Biochemist: The target is adenylate kinase from Mycoplasmatota: MKILVMGPPGAGKGSQASRIIEKYEMPSISTGQMFRDAYNAEEPIGIEAMKFIRDGNLVSDDITNKIVRLRLHKEDTTTSFLLDGYPRTVAQAAALDEMLVEMESNLDAVINILSSHDVLFERMEQRRVCKKCGRTYHLRFKKPSVDGVCDKCDGELYQREDDSHESVKRRLEIYETKTKPLLDYYSEKGILYHVNGMQDFDKVTDDIFLVLDELV

The starting design is a 70-residue minibinder: RPITLEEVKELILKMKEQQGDSPILNEALELVDMAIDAEKKGEPLEELLGKSKDAPEDFLFETNEALQEQ

This is the structural model for those sequences.
């Protein structure tokens, strides 16, 4: 079973991917992992990618596609994998499909985690940061002993400007603009599945597993 | 040698210098700062870095990829 998981910032995509790979015992392939593995194996393409990073330059789609191709030719991906962080563009999606056709394979499903702006705002608005020492808190999972006060240095806790309603709104708008063509691409291929991400995390997992169980 | 979270932060700042301001880079800097702090406290990193918790260079490559979507 060969799948992608997609979703906006704050949707819990990474945590859901971890549950999927555990249940179905499939290799997880993240963009960062592929680059790191190529770099650490001293593959010429991995060394080239790190040079772009060290110079502060963007790694090209050509380099990214070559690293993905290198990863997908390994035996552990013959029957199953979960891709995370790739493809990010229609051009990359088309390149992935071409790679899979050459290997006599195909993607089975693209899981898109749908969420509302309200749910994503709530998840991002619970962070707090100490103005003096930079320590972070989460009002649900890592609360300070005294509201608004850092436990270590007694500094004032604040919400970062990037967690503001306007910043989160802008990030979601960018995601929707950039992701819409990719969702359309997979919808036209008949393999896009939407999952309600506005539920408890475990309920989202249950819905994902219902989709994936129909494919095995 | 292993790349540190402090080195990851420096390279993200280099990307910001070359690519300009971006919500993606600002979020990446925030997450790395939170991860540096959590690491000093011995706290788990997976909520902050996900699968990158054991390999900080993964975070660099993922950030670079995300910038290309803009």
């Amino acid at each position: 079973m060969k799948i992608l998981v997609m979703g906006p910032p704050g949707a819990g995509k990474g945590s859901q991917a971890s549950r999927i790979i555990e249940k179905y015992e499939m290799p997880s392939i993240s963009t960062g992992q592929m680059f790191r593995d190529a770099y650490n194996a001293e593959e010429p393409i991995g060394i080239e990618a790190m040079k772009f990073i060290r110079d502060g330059n963007l790694v090209s789609d050509d380099i990214t596609n070559k690293i993905v191709r290198l990863r997908l030719h390994k035996e552990d991906t013959t029957t199953s994998f979960l891709l995370d962080g790739y493809p990010r563009t229609v051009a990359q999606a088309a390149a992935l499909d071409e790679m899979l056709v050459e290997m006599e394979s195909n993607l089975d499903a693209v899981i898109n985690i749908l969420s509302s702006h309200d749910v994503l705002f709530e998840r991002m608005e619970q962070r707090r940061v100490c103005k003096k020492c930079g320590r972070t808190y989460h009002l649900r999972f890592k609360k300070p002993s005294v509201d608004g006060v850092c436990d270590k240095c007694d500094g004032e806790l604040y919400q970062r400007e990037d967690d503001s309603h306007e910043s989160v709104k802008r990030r979601l708008e960018i995601y929707e603009t950039k992701t819409k063509p990719l969702l359309d691409y997979y919808s036209e291929k008949g393999i896009l599945y939407h999952v309600n991400g506005m539920q408890d995390f475990d309920k989202v997992t249950d819905d994902i597993f219902l989709v994936l169980d129909e494919l095995v | 040698r292993p790349i540190t979270l402090e080195e990851v932060k420096e390279l993200i700042l280099k990307m910001k210098e070359q690519q300009g301001d971006s919500p993606i880079l600002n979020e990446a800097l925030e997450l790395v700062d939170m991860a540096i702090d959590a690491e000093k406290k011995g706290e788990p990193l997976e909520e902050l870095l996900g699968k990158s918790k054991d390999a900080p260079e993964d975070f660099l490559f993922e950030t670079n990829e995300a910038l290309q979507e803009q």

How does it sit on the target?

Structural biologist: The binder is helical, but the predictions cannot place it reliably on the enzyme. All structures and outcomes here are computed, and none is measured.

Biochemist: Each trial builds on the best design so far, the current lead. Is the starting binder improved by P23E?

Structural biologist: It appears not; predicted binding worsens. Glutamate replaces a rigid proline in the binder's second helix, but neither version has a reliable pose to explain the loss.

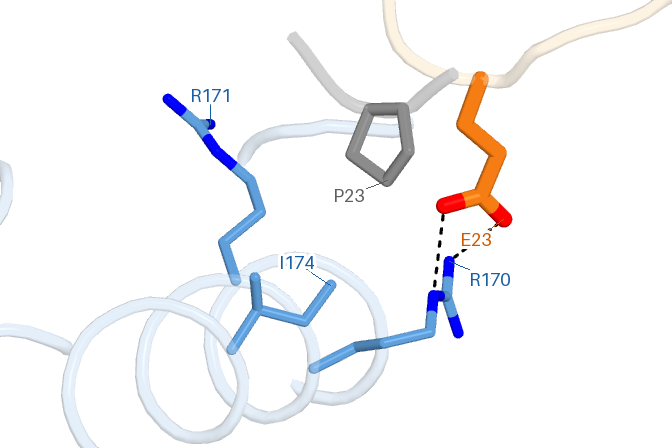
P23E, with the old side chain gray, the new one orange, and target Arg170, Arg171 and Ile174 blue. In every panel, a dashed line is a polar contact in that particular model; some don't hold up in repeat predictions, and the text doesn't count them.

Biochemist: Is the predicted effect of Q18H on affinity positive, negative or null?

Structural biologist: Negative, as modelled. A histidine ring replaces a flexible amide in the first helix, with no dependable contacts before or after.

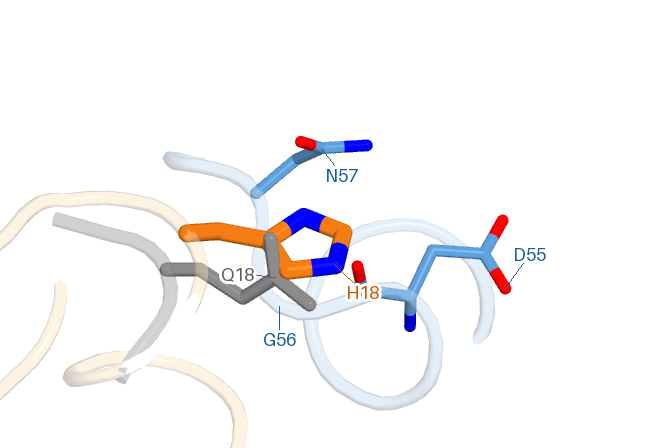
Q18H, with target Asp55, Gly56 and Asn57.

Biochemist: Is D37E expected to make this a weaker binder?

Structural biologist: Yes, weaker by prediction. This second-helix side chain lengthens and keeps its charge, and the binder's placement stays uncertain.

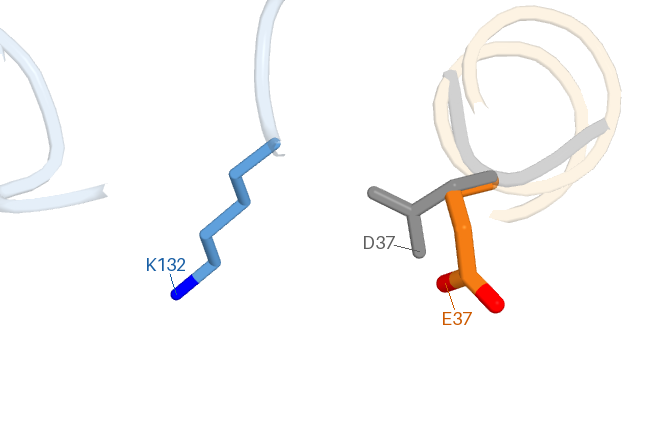
D37E and target Lys132, with the old binder laid onto the new pose.

Biochemist: Does Q19T+D58S weaken predicted binding?

Structural biologist: Yes, it does. A first-helix amide and a third-helix acid become small hydroxyl-bearing residues. Neither can be blamed alone, and the pose remains unresolved.

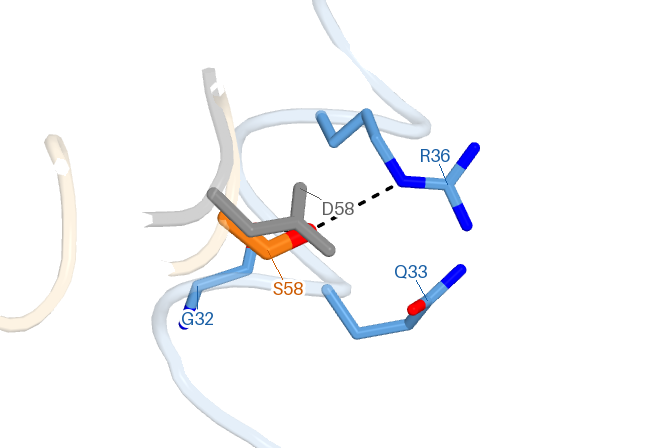
D58S, with target Gly32, Gln33 and Arg36.

Biochemist: Should the E57D variant bind worse than the current lead?

Structural biologist: Yes, it is predicted to. The mutation shortens an acidic side chain in the third helix, but there are no trustworthy contacts to compare.

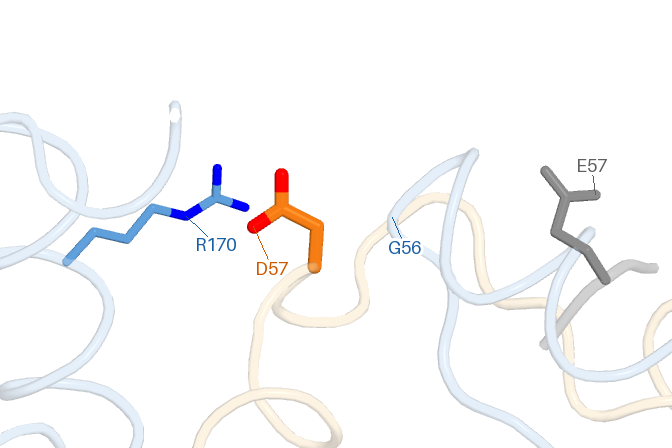
E57D and target Gly56 and Arg170, with the old binder superimposed on the new pose.

Biochemist: Is the binder improved by L60F?

Structural biologist: Apparently not; modelled binding worsens. The third helix gains a bulkier, aromatic side chain, and the binder still finds no definite seat.

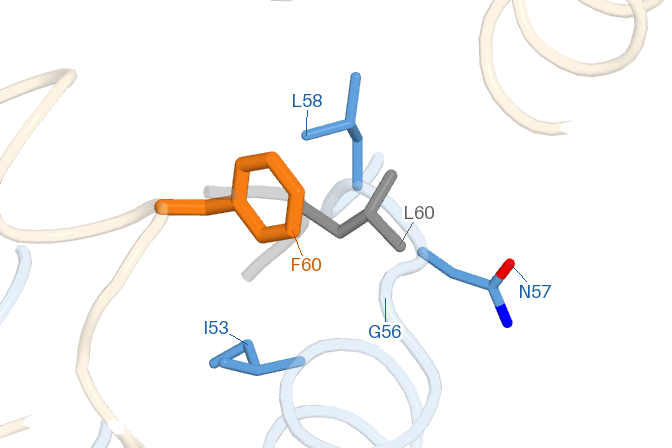
L60F and target Ile53, Gly56, Asn57 and Leu58, with the old binder overlaid on the new pose.

Biochemist: Is the effect of M15L positive, negative or null?

Structural biologist: Negative for computed affinity. Branched leucine replaces flexible methionine in the first helix, but the placement is too uncertain to suggest a cause.

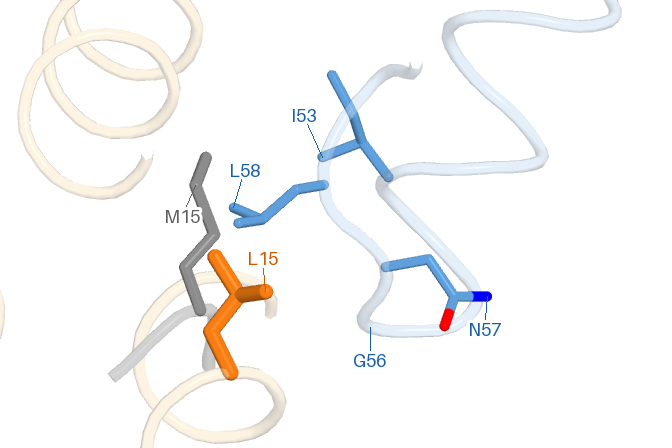
M15L, with target Ile53, Gly56, Asn57 and Leu58.

Biochemist: Would N64L be expected to make a weaker binder?

Structural biologist: Yes, the prediction is weaker. This third-helix side chain loses its ability to hydrogen bond, though no partners can be assigned. The starting design remains the current lead.

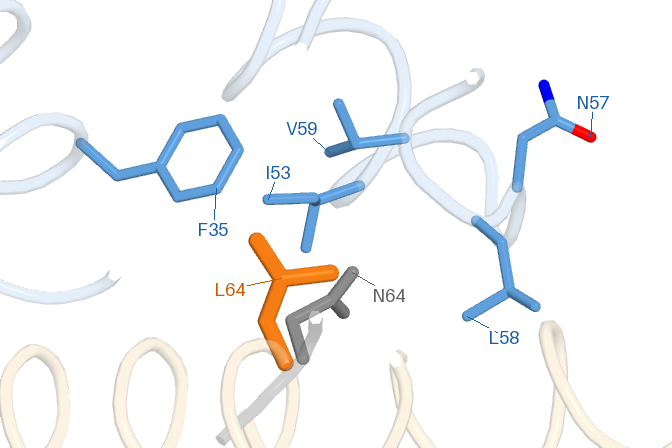
N64L, with target Phe35, Ile53, Asn57, Leu58 and Val59.

Biochemist: Does D54N+E65Q weaken modelled binding?

Structural biologist: No, it greatly strengthens predicted binding and becomes the current lead. The binder now has a well-defined pose. Its Gln65, in the third helix, hydrogen bonds to the target's Thr64 and Val59 backbone and rests against target Arg88. Its Asn54, in a loop, makes no consistent contact. Shedding negative charge may help, and an amide can donate hydrogen bonds where a carboxylate cannot, but the trial does not separate the mutations.

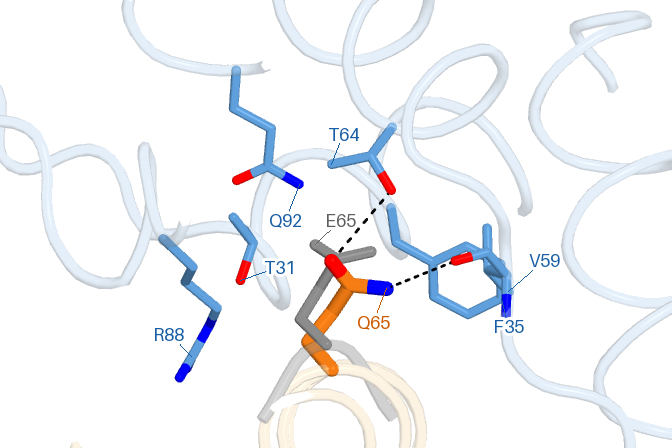
E65Q, with target residues including Val59, Thr64 and Arg88.

Biochemist: Should L60I bind worse than the current lead?

Structural biologist: No, it is predicted to bind about the same, and is not kept. In the binder's third helix, Leu60 lies against target Met50 and Ile53, whereas isoleucine only grazes Ile53. Binder Phe61 gains contact with target Arg36, which may compensate.

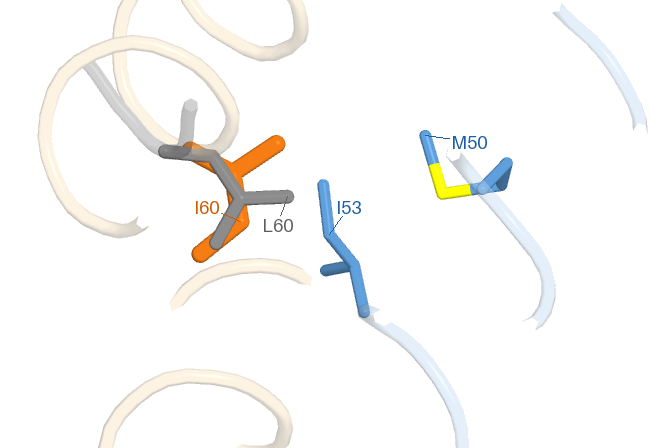
L60I, with target Met50 and Ile53.

Biochemist: Is the binder improved by E30R?

Structural biologist: It appears so; predicted binding improves, and the mutation is carried forward. Binder Glu30, in the second helix, only brushes target Tyr158, while arginine lies against it. Arginine's long chain and flat guanidinium suit an aromatic neighbour, which seems to outweigh the nearby positive charge of target Lys131.

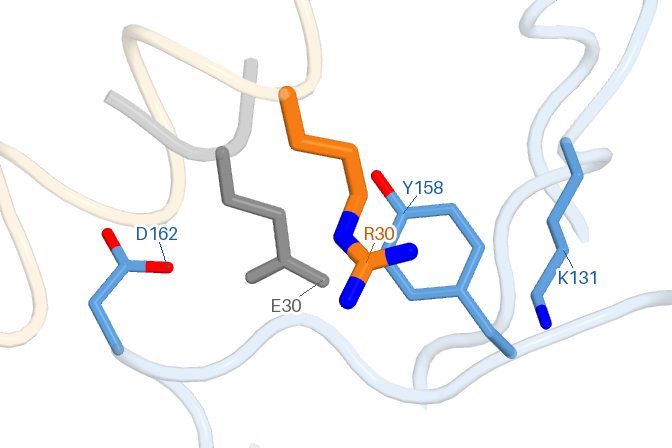
E30R, with target Lys131, Tyr158 and Asp162.

Biochemist: Is the effect of L11R positive, negative or null?

Structural biologist: Strongly negative for predicted affinity. Binder Leu11, in the first helix, nestles against target Ile53 and Arg54. Arginine keeps only the Arg54 contact, bringing like charges together. Binder Phe61 gains target Ile53, but binder Glu57, Asp58 and Phe61 lose target Phe35, Gly32 and Val59, respectively. Repulsion and lost hydrophobic packing probably both contribute.

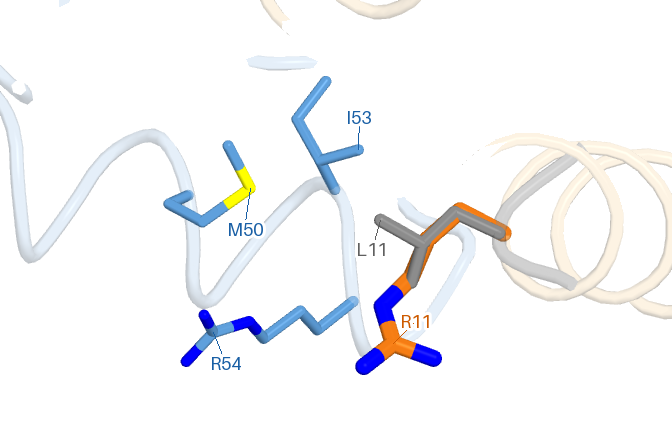
L11R, with target Met50, Ile53 and Arg54.

Biochemist: Is N26H+E62Y expected to make a weaker binder?

Structural biologist: Yes, weaker as computed. In the binder's second helix, His26 preserves Asn26's hydrogen bond and packing with target Glu161. In its third, Glu62 hydrogen bonds to target Ser30 and touches target Gly32, whereas tyrosine finds no lasting partner. Binder Glu27 also loses target Asp162. The contacts cast more suspicion on E62Y, though neither mutation is tested alone.

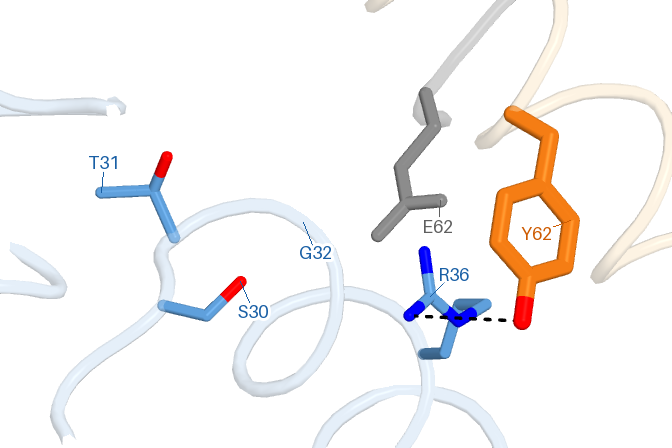
E62Y, with target Ser30, Thr31, Gly32 and Arg36.

Biochemist: Does E47V+N64A weaken predicted binding?

Structural biologist: Yes, by a large margin. The binder's loop residue Glu47 forms a salt bridge with target Lys152, while valine touches target Cys133 instead. Binder Asn64 hydrogen bonds to the backbone of target Asn57 and Val59 and leans on Leu58 between them; alanine only contacts target Ile53.

The pose shifts too. Binder Met15 reaches target Ile53, binder Glu57 moves from target Phe35 to Tyr39 and Met50, and binder Gln19 and Glu27 lose target Leu58 and Asp162, respectively. Losing polar anchors may let the binder slide, but each mutation's share is unknown.

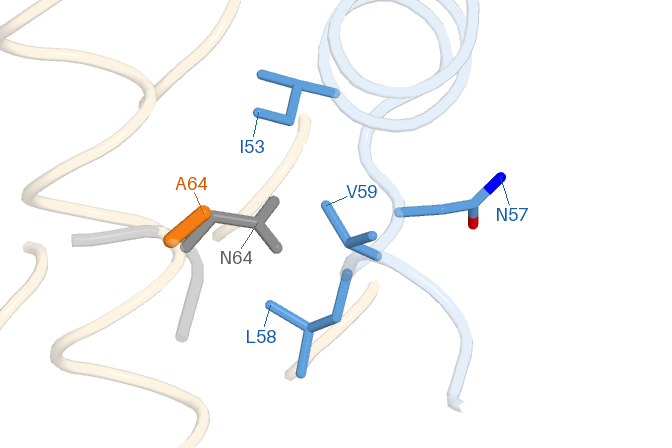
N64A, with target Ile53, Asn57, Leu58 and Val59.

Biochemist: Should E57V bind worse than the current lead?

Structural biologist: No, it is predicted to bind better, and takes over as the current lead. Binder Glu57 lies against target Phe35 and Arg36, while valine meets target Tyr39. Binder Glu47 gains a salt bridge with target Arg135, and binder Asn54 a hydrogen bond to target Asn40, although contacts with target Thr31, Gly32 and Asp162 are lost. A nonpolar side chain may suit this aromatic patch better than an acid, which is consistent with E57D not helping.

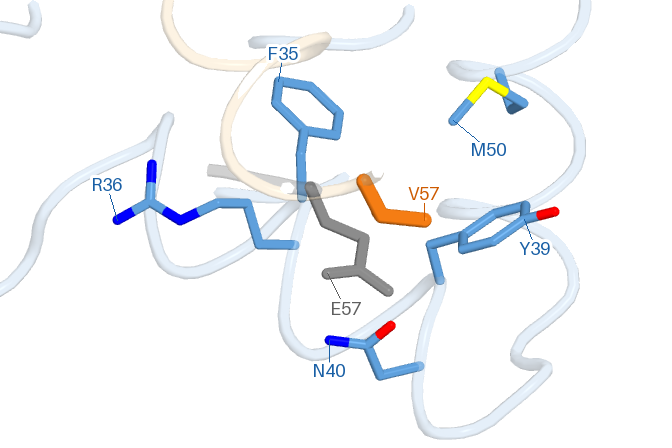
E57V, with target Phe35, Arg36, Tyr39, Asn40 and Met50.

Biochemist: Is the binder improved by M34E?

Structural biologist: It appears not; computed binding worsens. Binder Met34, in the second helix, rests on target Lys131, which glutamate scarcely reaches despite its opposite charge. Binder Glu47 loses its bridge to target Arg135, and binder Leu48 loses target Cys133. New contacts from binder Glu47, Val57 and Gln65 to target Cys133, Met50 and Gly32, respectively, apparently do not make up for this.

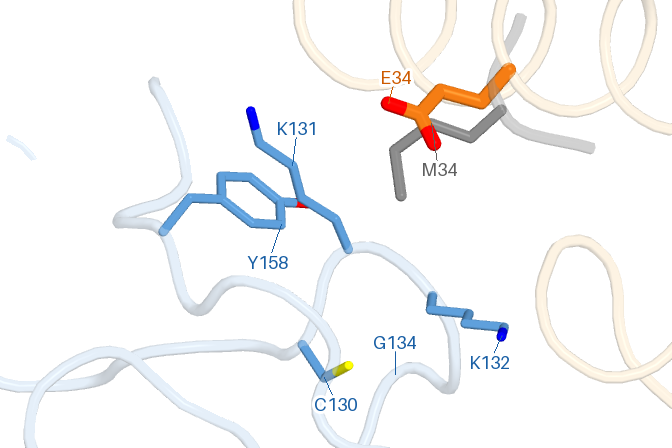
M34E, with target Cys130, Lys131, Lys132, Gly134 and Tyr158.

Biochemist: Is the effect of P23K+M34Y positive, negative or null?

Structural biologist: Negative for modelled affinity, so the current lead stands. Binder Pro23 touches target Glu161, Asp162 and Ser167; lysine gives up Ser167 and forms a salt bridge with target Glu166. Binder Tyr34 keeps target Lys131 and adds packing and a backbone hydrogen bond with target Lys132. Those gains do not explain the decline. Binder Glu47 settles against target Lys152 and again loses its bridge to target Arg135, which may matter more.

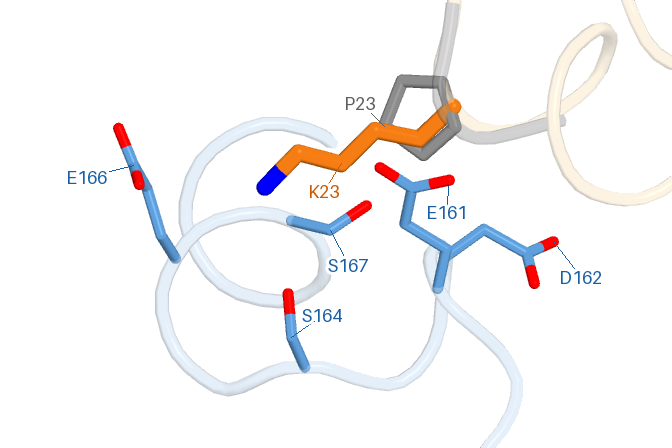
P23K, with target Glu161, Asp162, Ser164, Glu166 and Ser167.

Biochemist: Which design ranks best overall?

Structural biologist: The one carrying E30R+D54N+E57V+E65Q, which has a confident interface and is predicted to bind far better than the start: RPITLEEVKELILKMKEQQGDSPILNEALRLVDMAIDAEKKGEPLEELLGKSKNAPVDFLFETNQALQEQ

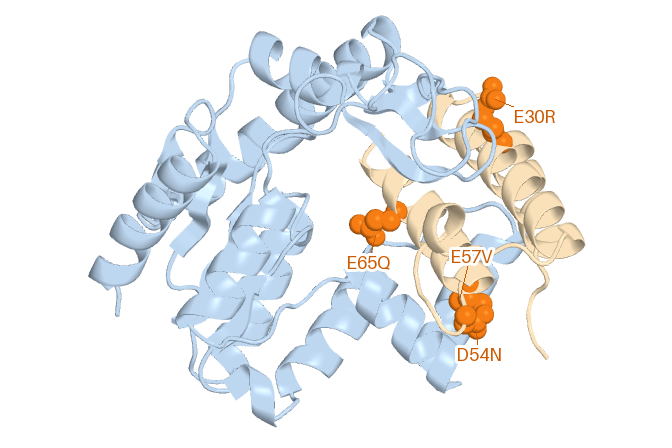
The final complex, with the target pale blue, the binder pale orange and the side chains that differ from the start as orange spheres.

Biochemist: What does this target want from a binder?

Structural biologist: The predictions favor a hydrophobic face on the third helix. Binder Val57 meets target Tyr39, binder Leu60 covers target Met50 and Ile53, and binder Phe61 spreads across those residues and target Phe35, Arg36 and Ala49.

Polar side chains flank that face. Binder Asp58 and Glu62 pair with target Arg36, the amide of binder Asn64 holds the target backbone at Asn57 and Val59, and binder Gln68 hydrogen bonds to target Arg88. Amides are favored over acids at binder positions 54 and 65 when changed together, although Gln65 shows no steady contact in the final pose.

Elsewhere, the models favor nonpolar binder Leu11 against target Arg54, binder Arg30 on target Tyr158, and binder Met34 along target Lys131. Binder Gln19, Asn26 and Glu27 supply hydrogen bonds around target Gly56, Glu161 and Tyr158, and an acid at binder position 47 bridges target Arg135 and Lys152.

The predictions argue against a positive charge at binder position 11 or an acid at 34 and, from paired mutations only, against removing the polar contacts at 47, 62 and 64. They favor judging the whole interface, since a new contact in one place can come with a loss in another.